Designing a nanobody against a MazG-like protein

The target is a MazG-like nucleotide pyrophosphohydrolase family protein from Alphaproteobacteria: MREAAAEQVDQEILEEKAASLTRAGRRVETALKAIRAYDAGEQPDADRGELLDEAARAVWALLIQRELCGFRDEKRTIEQYDIPRDVMVRVGRI

The starting nanobody is: QVQLVETGGGLVQPGGSLRLSCTASGFAFGGFNMTWYRQAPGKQRELVAVIQNPNLEYNYTDSVRGRFTISRDNTKNMVYLQMNSLKPEDTAVYYCNVFRRSSWGQGTQVTVSS

This is the structural model for those sequences.
Amino acid sequence: MREAAAEQVDQEILEEKAASLTRAGRRVETALKAIRAYDAGEQPDADRGELLDEAARAVWALLIQRELCGFRDEKRTIEQYDIPRDVMVRVGRI
Amino acid sequence: QVQLVETGGGLVQPGGSLRLSCTASGFAFGGFNMTWYRQAPGKQRELVAVIQNPNLEYNYTDSVRGRFTISRDNTKNMVYLQMNSLKPEDTAVYYCNVFRRSSWGQGTQVTVSS
Repeated sequence: MREAAAEQVDQEILEEKAASLTRAGRRVETALKAIRAYDAGEQPDADRGELLDEAARAVWALLIQRELCGFRDEKRTIEQYDIPRDVMVRVGRI
Repeated sequence: QVQLVETGGGLVQPGGSLRLSCTASGFAFGGFNMTWYRQAPGKQRELVAVIQNPNLEYNYTDSVRGRFTISRDNTKNMVYLQMNSLKPEDTAVYYCNVFRRSSWGQGTQVTVSS
């Protein structure tokens, strides 16, 4: 009974981590797509500074969540998502 | 250059408490997210807690959630880690750092032993 309850809690924690990583990754993808759309002239009323700030917040959340899950892959993650330098300089700041 | 000085470690019994302090200098402290890491003998350094400025959002590794509390005082350029309900597996050298780390301090030793 107690052992089975502990295993159920561990499984729920793992599922929350996976869902959190998926949401964080999608948030980064969405934010970067918005910057690219702005740079292509597809969002004439957008504020590029605000798009950069949202992307930086999304990247920060992703990198932190990955590290809390035990991954040591910041450089690979930056390369995988093709995160622009002007986003990266904002990460961890406000 | 960035300098980080950790204090407050010591020897405690299981179930005990410690409050770690980190004094930071060499950068605009209030504009950066801060972290605590720990490194047990023979293990890699692991992220323990993060605190985001200015909205004070925070997160923890699962093994310390509910027992550790990260906080900061931007007027003193300090970050804290309140550690309650300490366990032997919390034994490690504890380090603070700025996100996107550039240098590490000496750390402060925490030993939890019967």

The site combines the target's helices, including W60, L63, I64, E67, L68 and E74, with its tail, V91 to I94. Numbering runs sequentially along each chain, not by an antibody scheme. All structures here, and all effects of mutations, are computed rather than measured.

Each step mutates the parent, the best design so far. Mutations are always in the nanobody, and the residues they touch are the target's.

Q: F99 in the nanobody's CDR3 rests against target W60, L63, I64 and V91. N33 in CDR1 meets W60 and pairs backbones with G92. Verdict on N33F/F99I?

A: Predicted to be strongly detrimental. No reliable binding geometry emerges, so new contacts cannot be read. Crowding at 33 or losing the ring at 99 could be responsible.

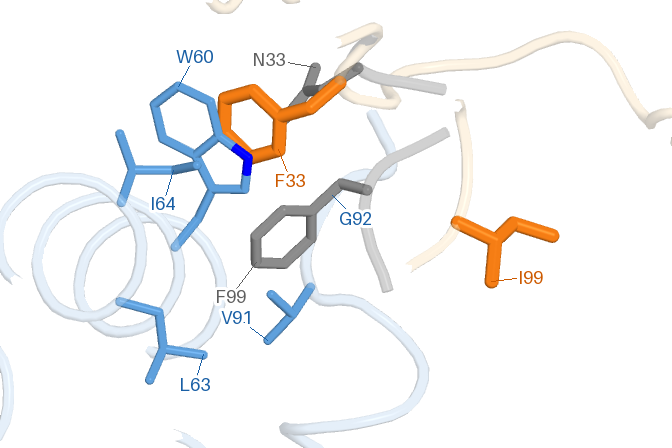
N33F/F99I is overlaid on the parent's pose near target W60, I64 and G92, with old side chains gray, new ones orange and target residues blue. Each close-up shows one of several predicted models, with close polar atoms joined by dashes; only those that persist from model to model count as bonds in the text.

Q: F32 in CDR1 leans on target R93, while N33 and F99 share W60. Is F32S/N33D/F99N beneficial, detrimental or neutral?

A: Detrimental in the prediction, with the docking uncertain. Trading two aromatic rings for small polar groups plausibly gives up buried surface.

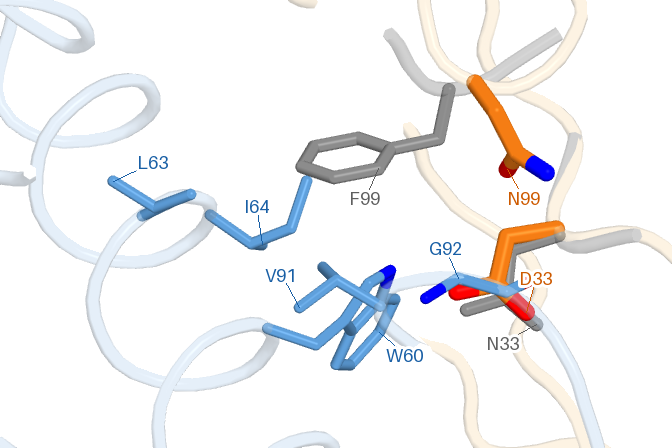
F99N and N33D are overlaid on the parent's pose near target W60, I64 and G92.

Q: Like N33 and F99, Q52 in CDR2 contacts target W60. Which way does N33K/Q52L/F99I shift affinity?

A: Downward; predicted affinity drops sharply. The placement is unreliable, but changing so much around W60 may spoil the fit to its ring.

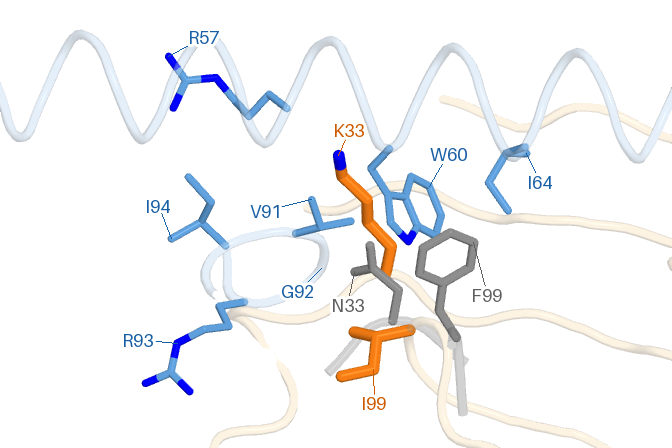
F99I and N33K are shown with target R57, W60 and I64.

Q: V50 in CDR2 sits against target W60 and I64, and F32 against R93. Verdict on F32W/V50I?

A: Roughly neutral as modelled, so the parent stays. W32 reaches G92 as well as R93, while I50 keeps I64 but loses W60. Gain and loss may cancel.

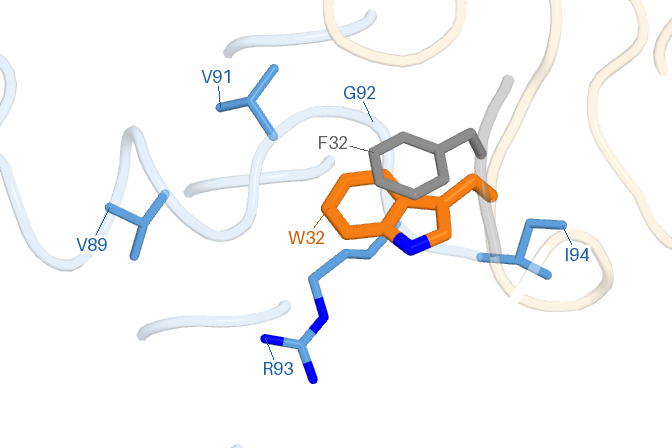
F32W is shown beside target G92, R93 and I94.

Q: P54 in CDR2 only grazes target I94. With F32 on R93 and V50 on W60 and I64, which label fits F32I/V50L/P54A?

A: Detrimental, by prediction, and the complex is poorly defined. Leucine may fit badly where the shorter valine sits, though any of the three mutations could contribute.

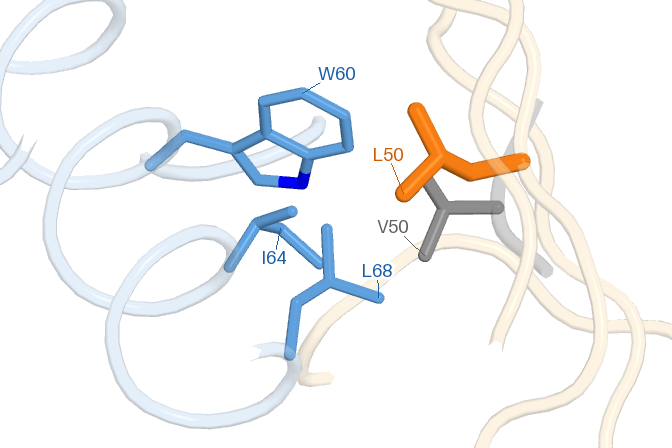
V50L is shown with target W60, I64 and L68.

Q: N53 in CDR2 also brushes target I94, while F32 covers R93 and F99 the hydrophobic patch around W60. Where does F32L/N53G/F99L move affinity?

A: Downward; expected affinity falls, with no dependable structure to inspect. Leucine may be a poor substitute for flat rings, and glycine may loosen CDR2.

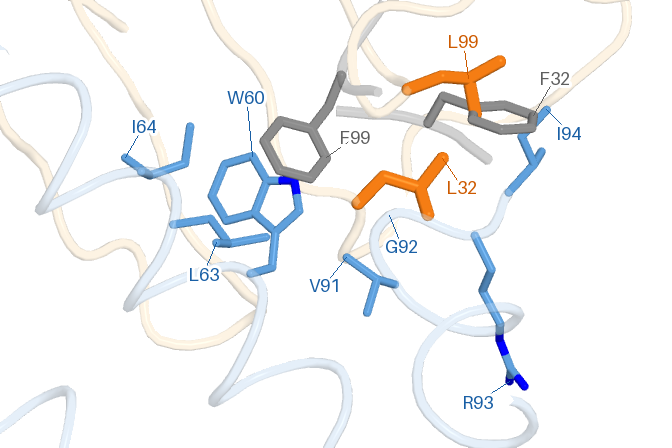
F99L and F32L are shown with target W60, I64 and R93.

Q: Return to V50, against target W60 and I64, and P54, at the edge of I94. Verdict on V50L/P54M?

A: Strongly detrimental in the prediction, without a trustworthy pose. Both variants carrying V50L lose ground, which casts suspicion on leucine, but both also replace the proline.

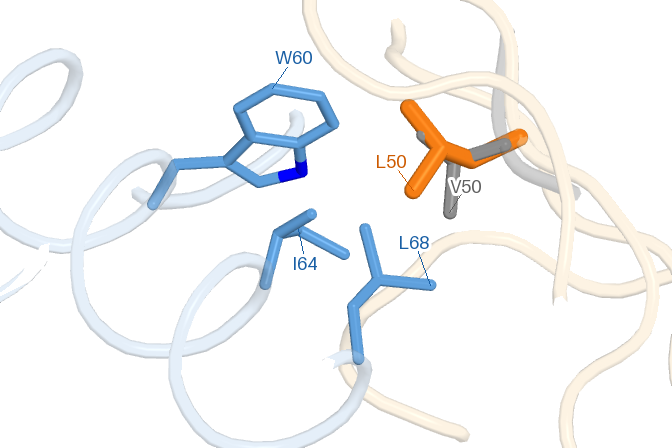
V50L is shown beside target W60, I64 and L68.

Q: N59 in CDR2 touches target L68, and F99 occupies the hydrophobic patch. Choose a label for N59L/F99I: beneficial, detrimental or neutral?

A: Detrimental as computed, and the contacts are uncertain. F99I recurs in losing variants, suggesting that hydrophobicity alone is insufficient there, although it is never tested by itself.

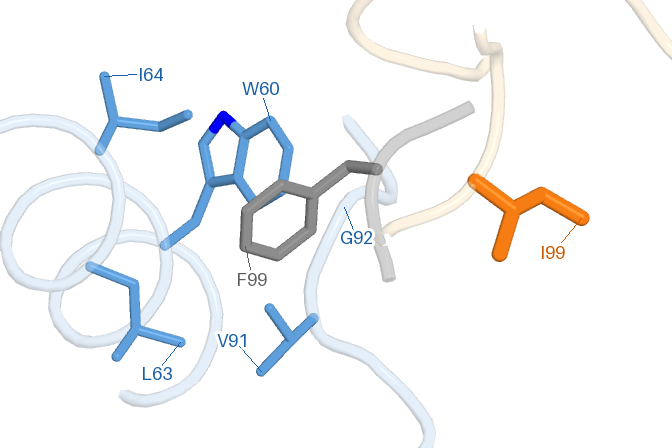
F99I is shown among target W60, L63, I64 and V91.

Q: R100 in CDR3 forms a salt bridge with target E74, F32 lies on R93, and P54 skims I94. Which way does F32Y/P54Y/R100N shift affinity?

A: Neither way; predicted affinity is about unchanged, and the parent stays. The tyrosines preserve the old contacts. N100 lets go, but the nanobody's R101 now bridges to E67 and E74, probably compensating at this acidic patch.

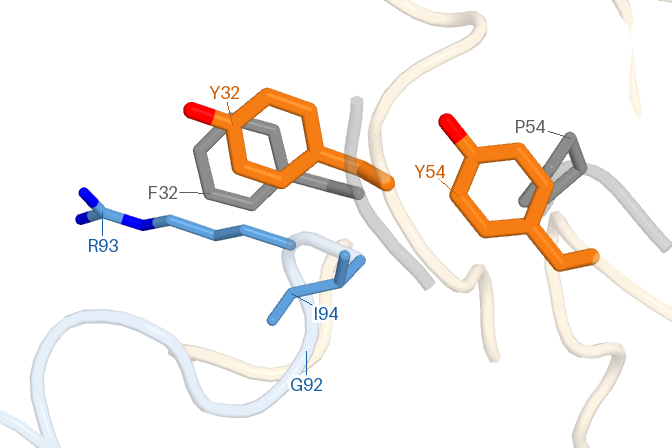
F32Y and P54Y are shown with target G92, R93 and I94.

Q: G31 in CDR1 lightly touches target G92, R93 and I94, and Q52 rests on W60. Verdict on G31S/Q52N?

A: Predicted to be beneficial, and this becomes the parent. S31 makes a backbone-to-backbone hydrogen bond with I94, and N52 adds a hydrogen bond to W60 while still lying against it. Serine may steady the loop, and the shorter amide may be better placed; the credit cannot be divided.

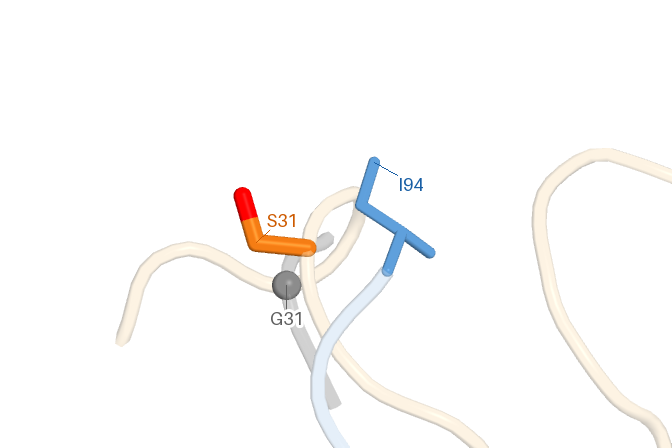
G31S is shown beside target I94.

Q: Along CDR1, S31 now bonds to target I94, F32 meets R93, and N33 meets W60 and G92. Which label suits S31N/F32Y/N33Y?

A: Detrimental in the model. Those contacts survive and Y33 adds I94, while the nanobody's R100 settles against E74. However, N52 loses its hydrogen bond to W60, perhaps disturbed by the bulky tyrosine at 33.

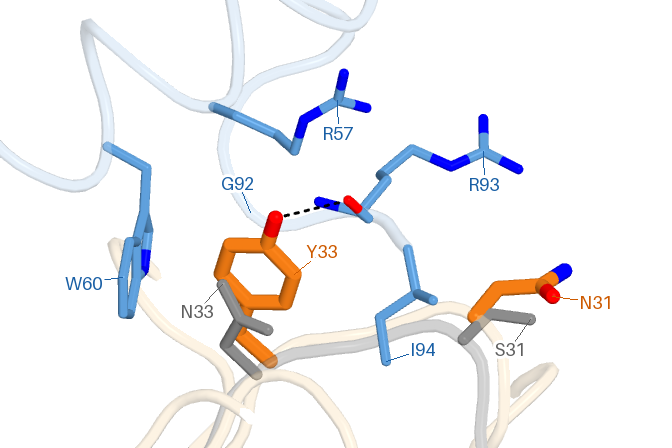
N33Y and S31N are shown with target W60, G92 and I94.

Q: Y58 in CDR2 has no lasting target contact, whereas F99 touches W60, L63, I64 and V91. Which way does Y58T/F99Y move affinity?

A: Upward; predicted affinity rises, and both mutations carry forward. Y99 gives up L63 but keeps W60, I64 and V91 and hydrogen bonds to E74. A ring tipped with a hydroxyl seems suited to a hydrophobic patch bordered by acid, though T58, still out of contact, may help indirectly.

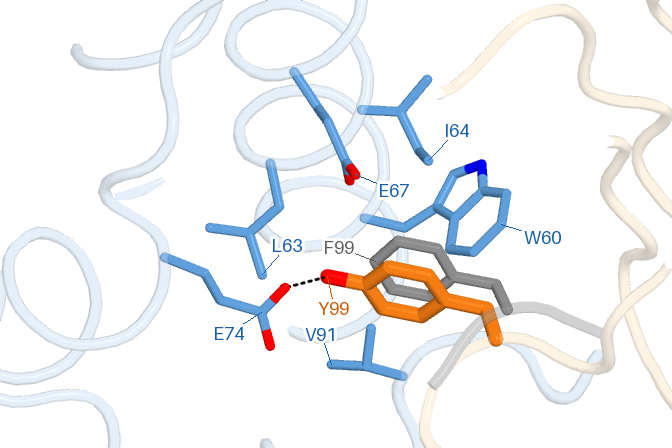
F99Y is shown with target W60, I64, E74 and V91.

Q: F32 lies against target R93, while G30 in CDR1 and N55 in CDR2 have no stable partner. Verdict on G30S/F32N/N55G?

A: Beneficial by prediction, giving a new parent. N32 hydrogen bonds to R93; S30 and G55 stay off the target but may reshape their loops. In this design the nanobody's N53 bonds to the backbone of R93, and Y99 makes a backbone hydrogen bond to the same residue.

There are costs. The bonds from S31 to I94, N52 to W60 and Y99 to E74 disappear, framework L47 leaves I64, and the nanobody's R101 approaches the similarly positive R93. Better pairing around R93 may outweigh these.

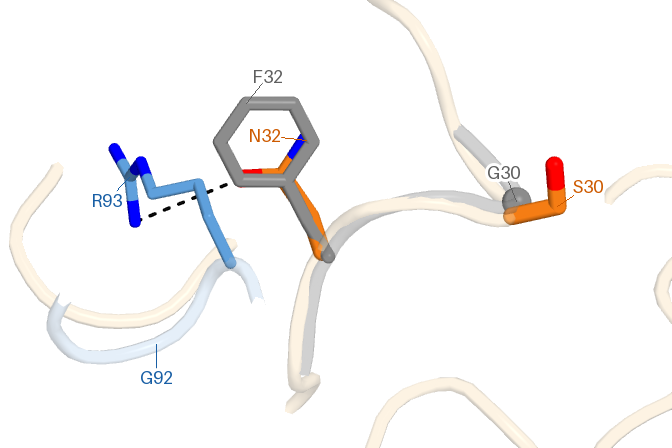
F32N and G30S are shown with target G92 and R93.

Q: Neither A28 in CDR1 nor E57 in CDR2 consistently touches the target. Is A28T/E57I beneficial, detrimental or neutral?

A: About neutral as computed, so neither is kept. T28 remains out of contact, and I57 reaches W60. The contacts do not explain why this added packing brings no clear gain.

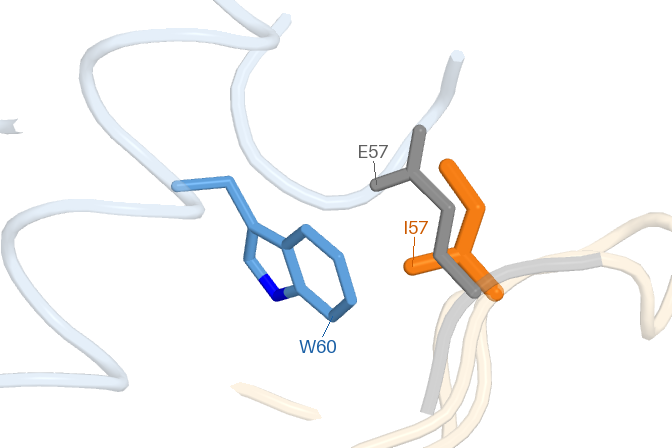
E57I is shown with target W60.

Q: S31 now just brushes target G92 and R93. N53 and Y99 both bond to R93, and Y99 also covers W60, I64 and G92. Where does S31G/N53W/Y99N send affinity?

A: Downward; modelled affinity drops. G31 grazes the tail, W53 trades the hydrogen bond for contact with I94, and N99 retains only G92. The nanobody's R100 gains W60, I64 and a salt bridge to E67, apparently too little to compensate.

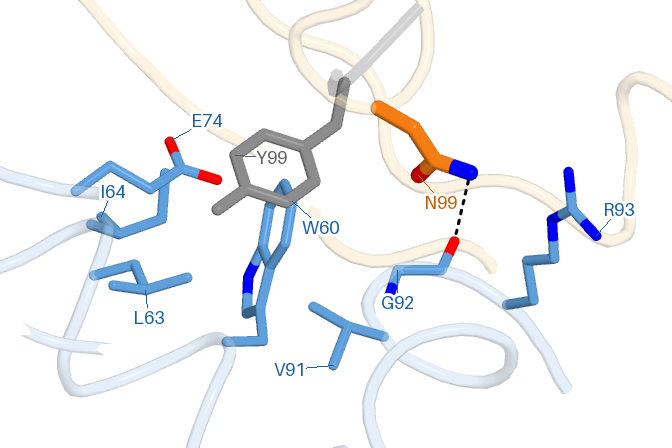
Y99N is shown with target W60, I64, G92 and R93.

Q: With S31 loosely against the target's tail and Y99 spanning helix and tail, what is the verdict on S31L/Y99H?

A: Predicted to be strongly detrimental. The nanobody shifts position, L31 only skims the tail, and H99 scarcely reaches W60, V91 and G92. Histidine's smaller, more polar ring probably cannot fill tyrosine's place, though L31 may contribute.

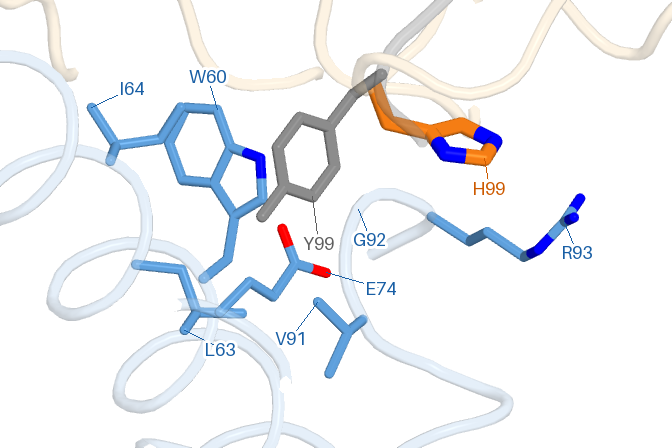
Y99H is shown with target W60, I64, V91 and G92.

Q: N32 and Y99 both hydrogen bond to target R93, with Y99 also on W60, I64 and G92. Which direction does affinity take with N32Q/Y99I?

A: Downward; predicted affinity falls steeply. Q32 merely grazes G92 and R93, and I99 keeps W60 and I64 but loses the tail. The nanobody's L47 regains I64 and its R101 moves clear of R93, yet the lost hydrogen bonds seem to matter more.

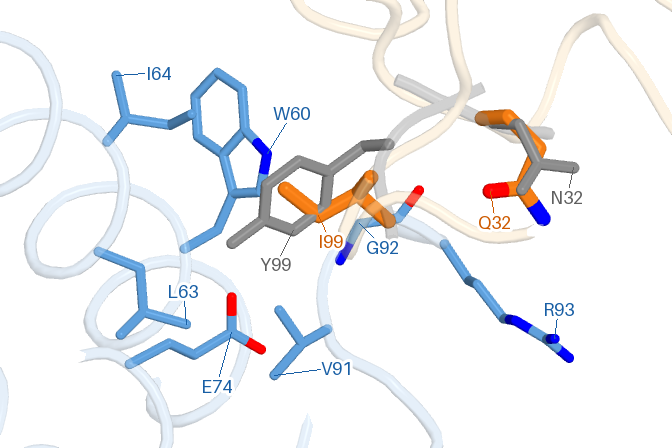
Y99I and N32Q are shown with target W60, I64, G92 and R93.

Q: S31 skims the target's tail, N53 bonds to its backbone at R93, and Y99 covers W60, I64 and G92. Which label fits S31L/N53S/Y99Q?

A: Detrimental, by a large predicted margin. All three new residues make only glancing contact with the tail. The nanobody's R101 again leaves R93, but losing the ring's packing and the bonds to R93 probably outweighs that relief.

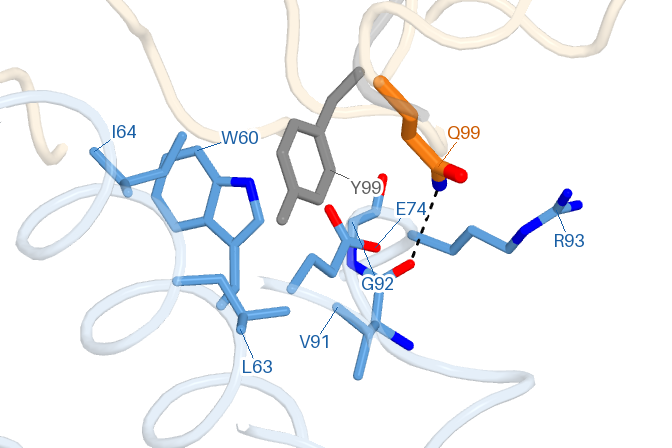
Y99Q is shown with target W60, I64, V91 and G92.

The best design comes from step 13, carries G30S/G31S/F32N/Q52N/N55G/Y58T/F99Y, and is predicted to be far better than the start, with a confidently modelled interface: QVQLVETGGGLVQPGGSLRLSCTASGFAFSSNNMTWYRQAPGKQRELVAVINNPGLETNYTDSVRGRFTISRDNTKNMVYLQMNSLKPEDTAVYYCNVYRRSSWGQGTQVTVSS

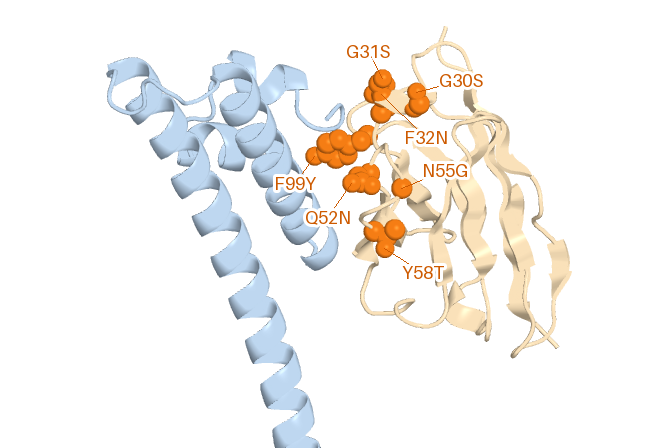
The whole final complex shows the target in pale blue and the nanobody in pale orange, with side chains that differ from the start as orange spheres.

What does this target want from a binder? The predictions favor a large aromatic residue at nanobody position 99, preferably tyrosine, over target W60 and I64, with valine at 50 alongside. They favor short polar residues along the target's tail: N32 and N53 bonding to R93, and N33 pairing backbones with G92. Aromatic residues also appear tolerated at 32.

Around this core, the favored design keeps nanobody Y37 on target E67, L47 on E67 and L68, N59 on Q65 and L68, and a backbone hydrogen bond from R45 to R72. Salt bridges join nanobody D62 to target K17 and nanobody R100 to target E74.

The predictions disfavor variants with smaller or aliphatic residues at 99, bulky or charged residues at 33, or leucine at 50, and extra contact alone promises no gain. Because every step combines mutations, these preferences for individual positions remain inferences.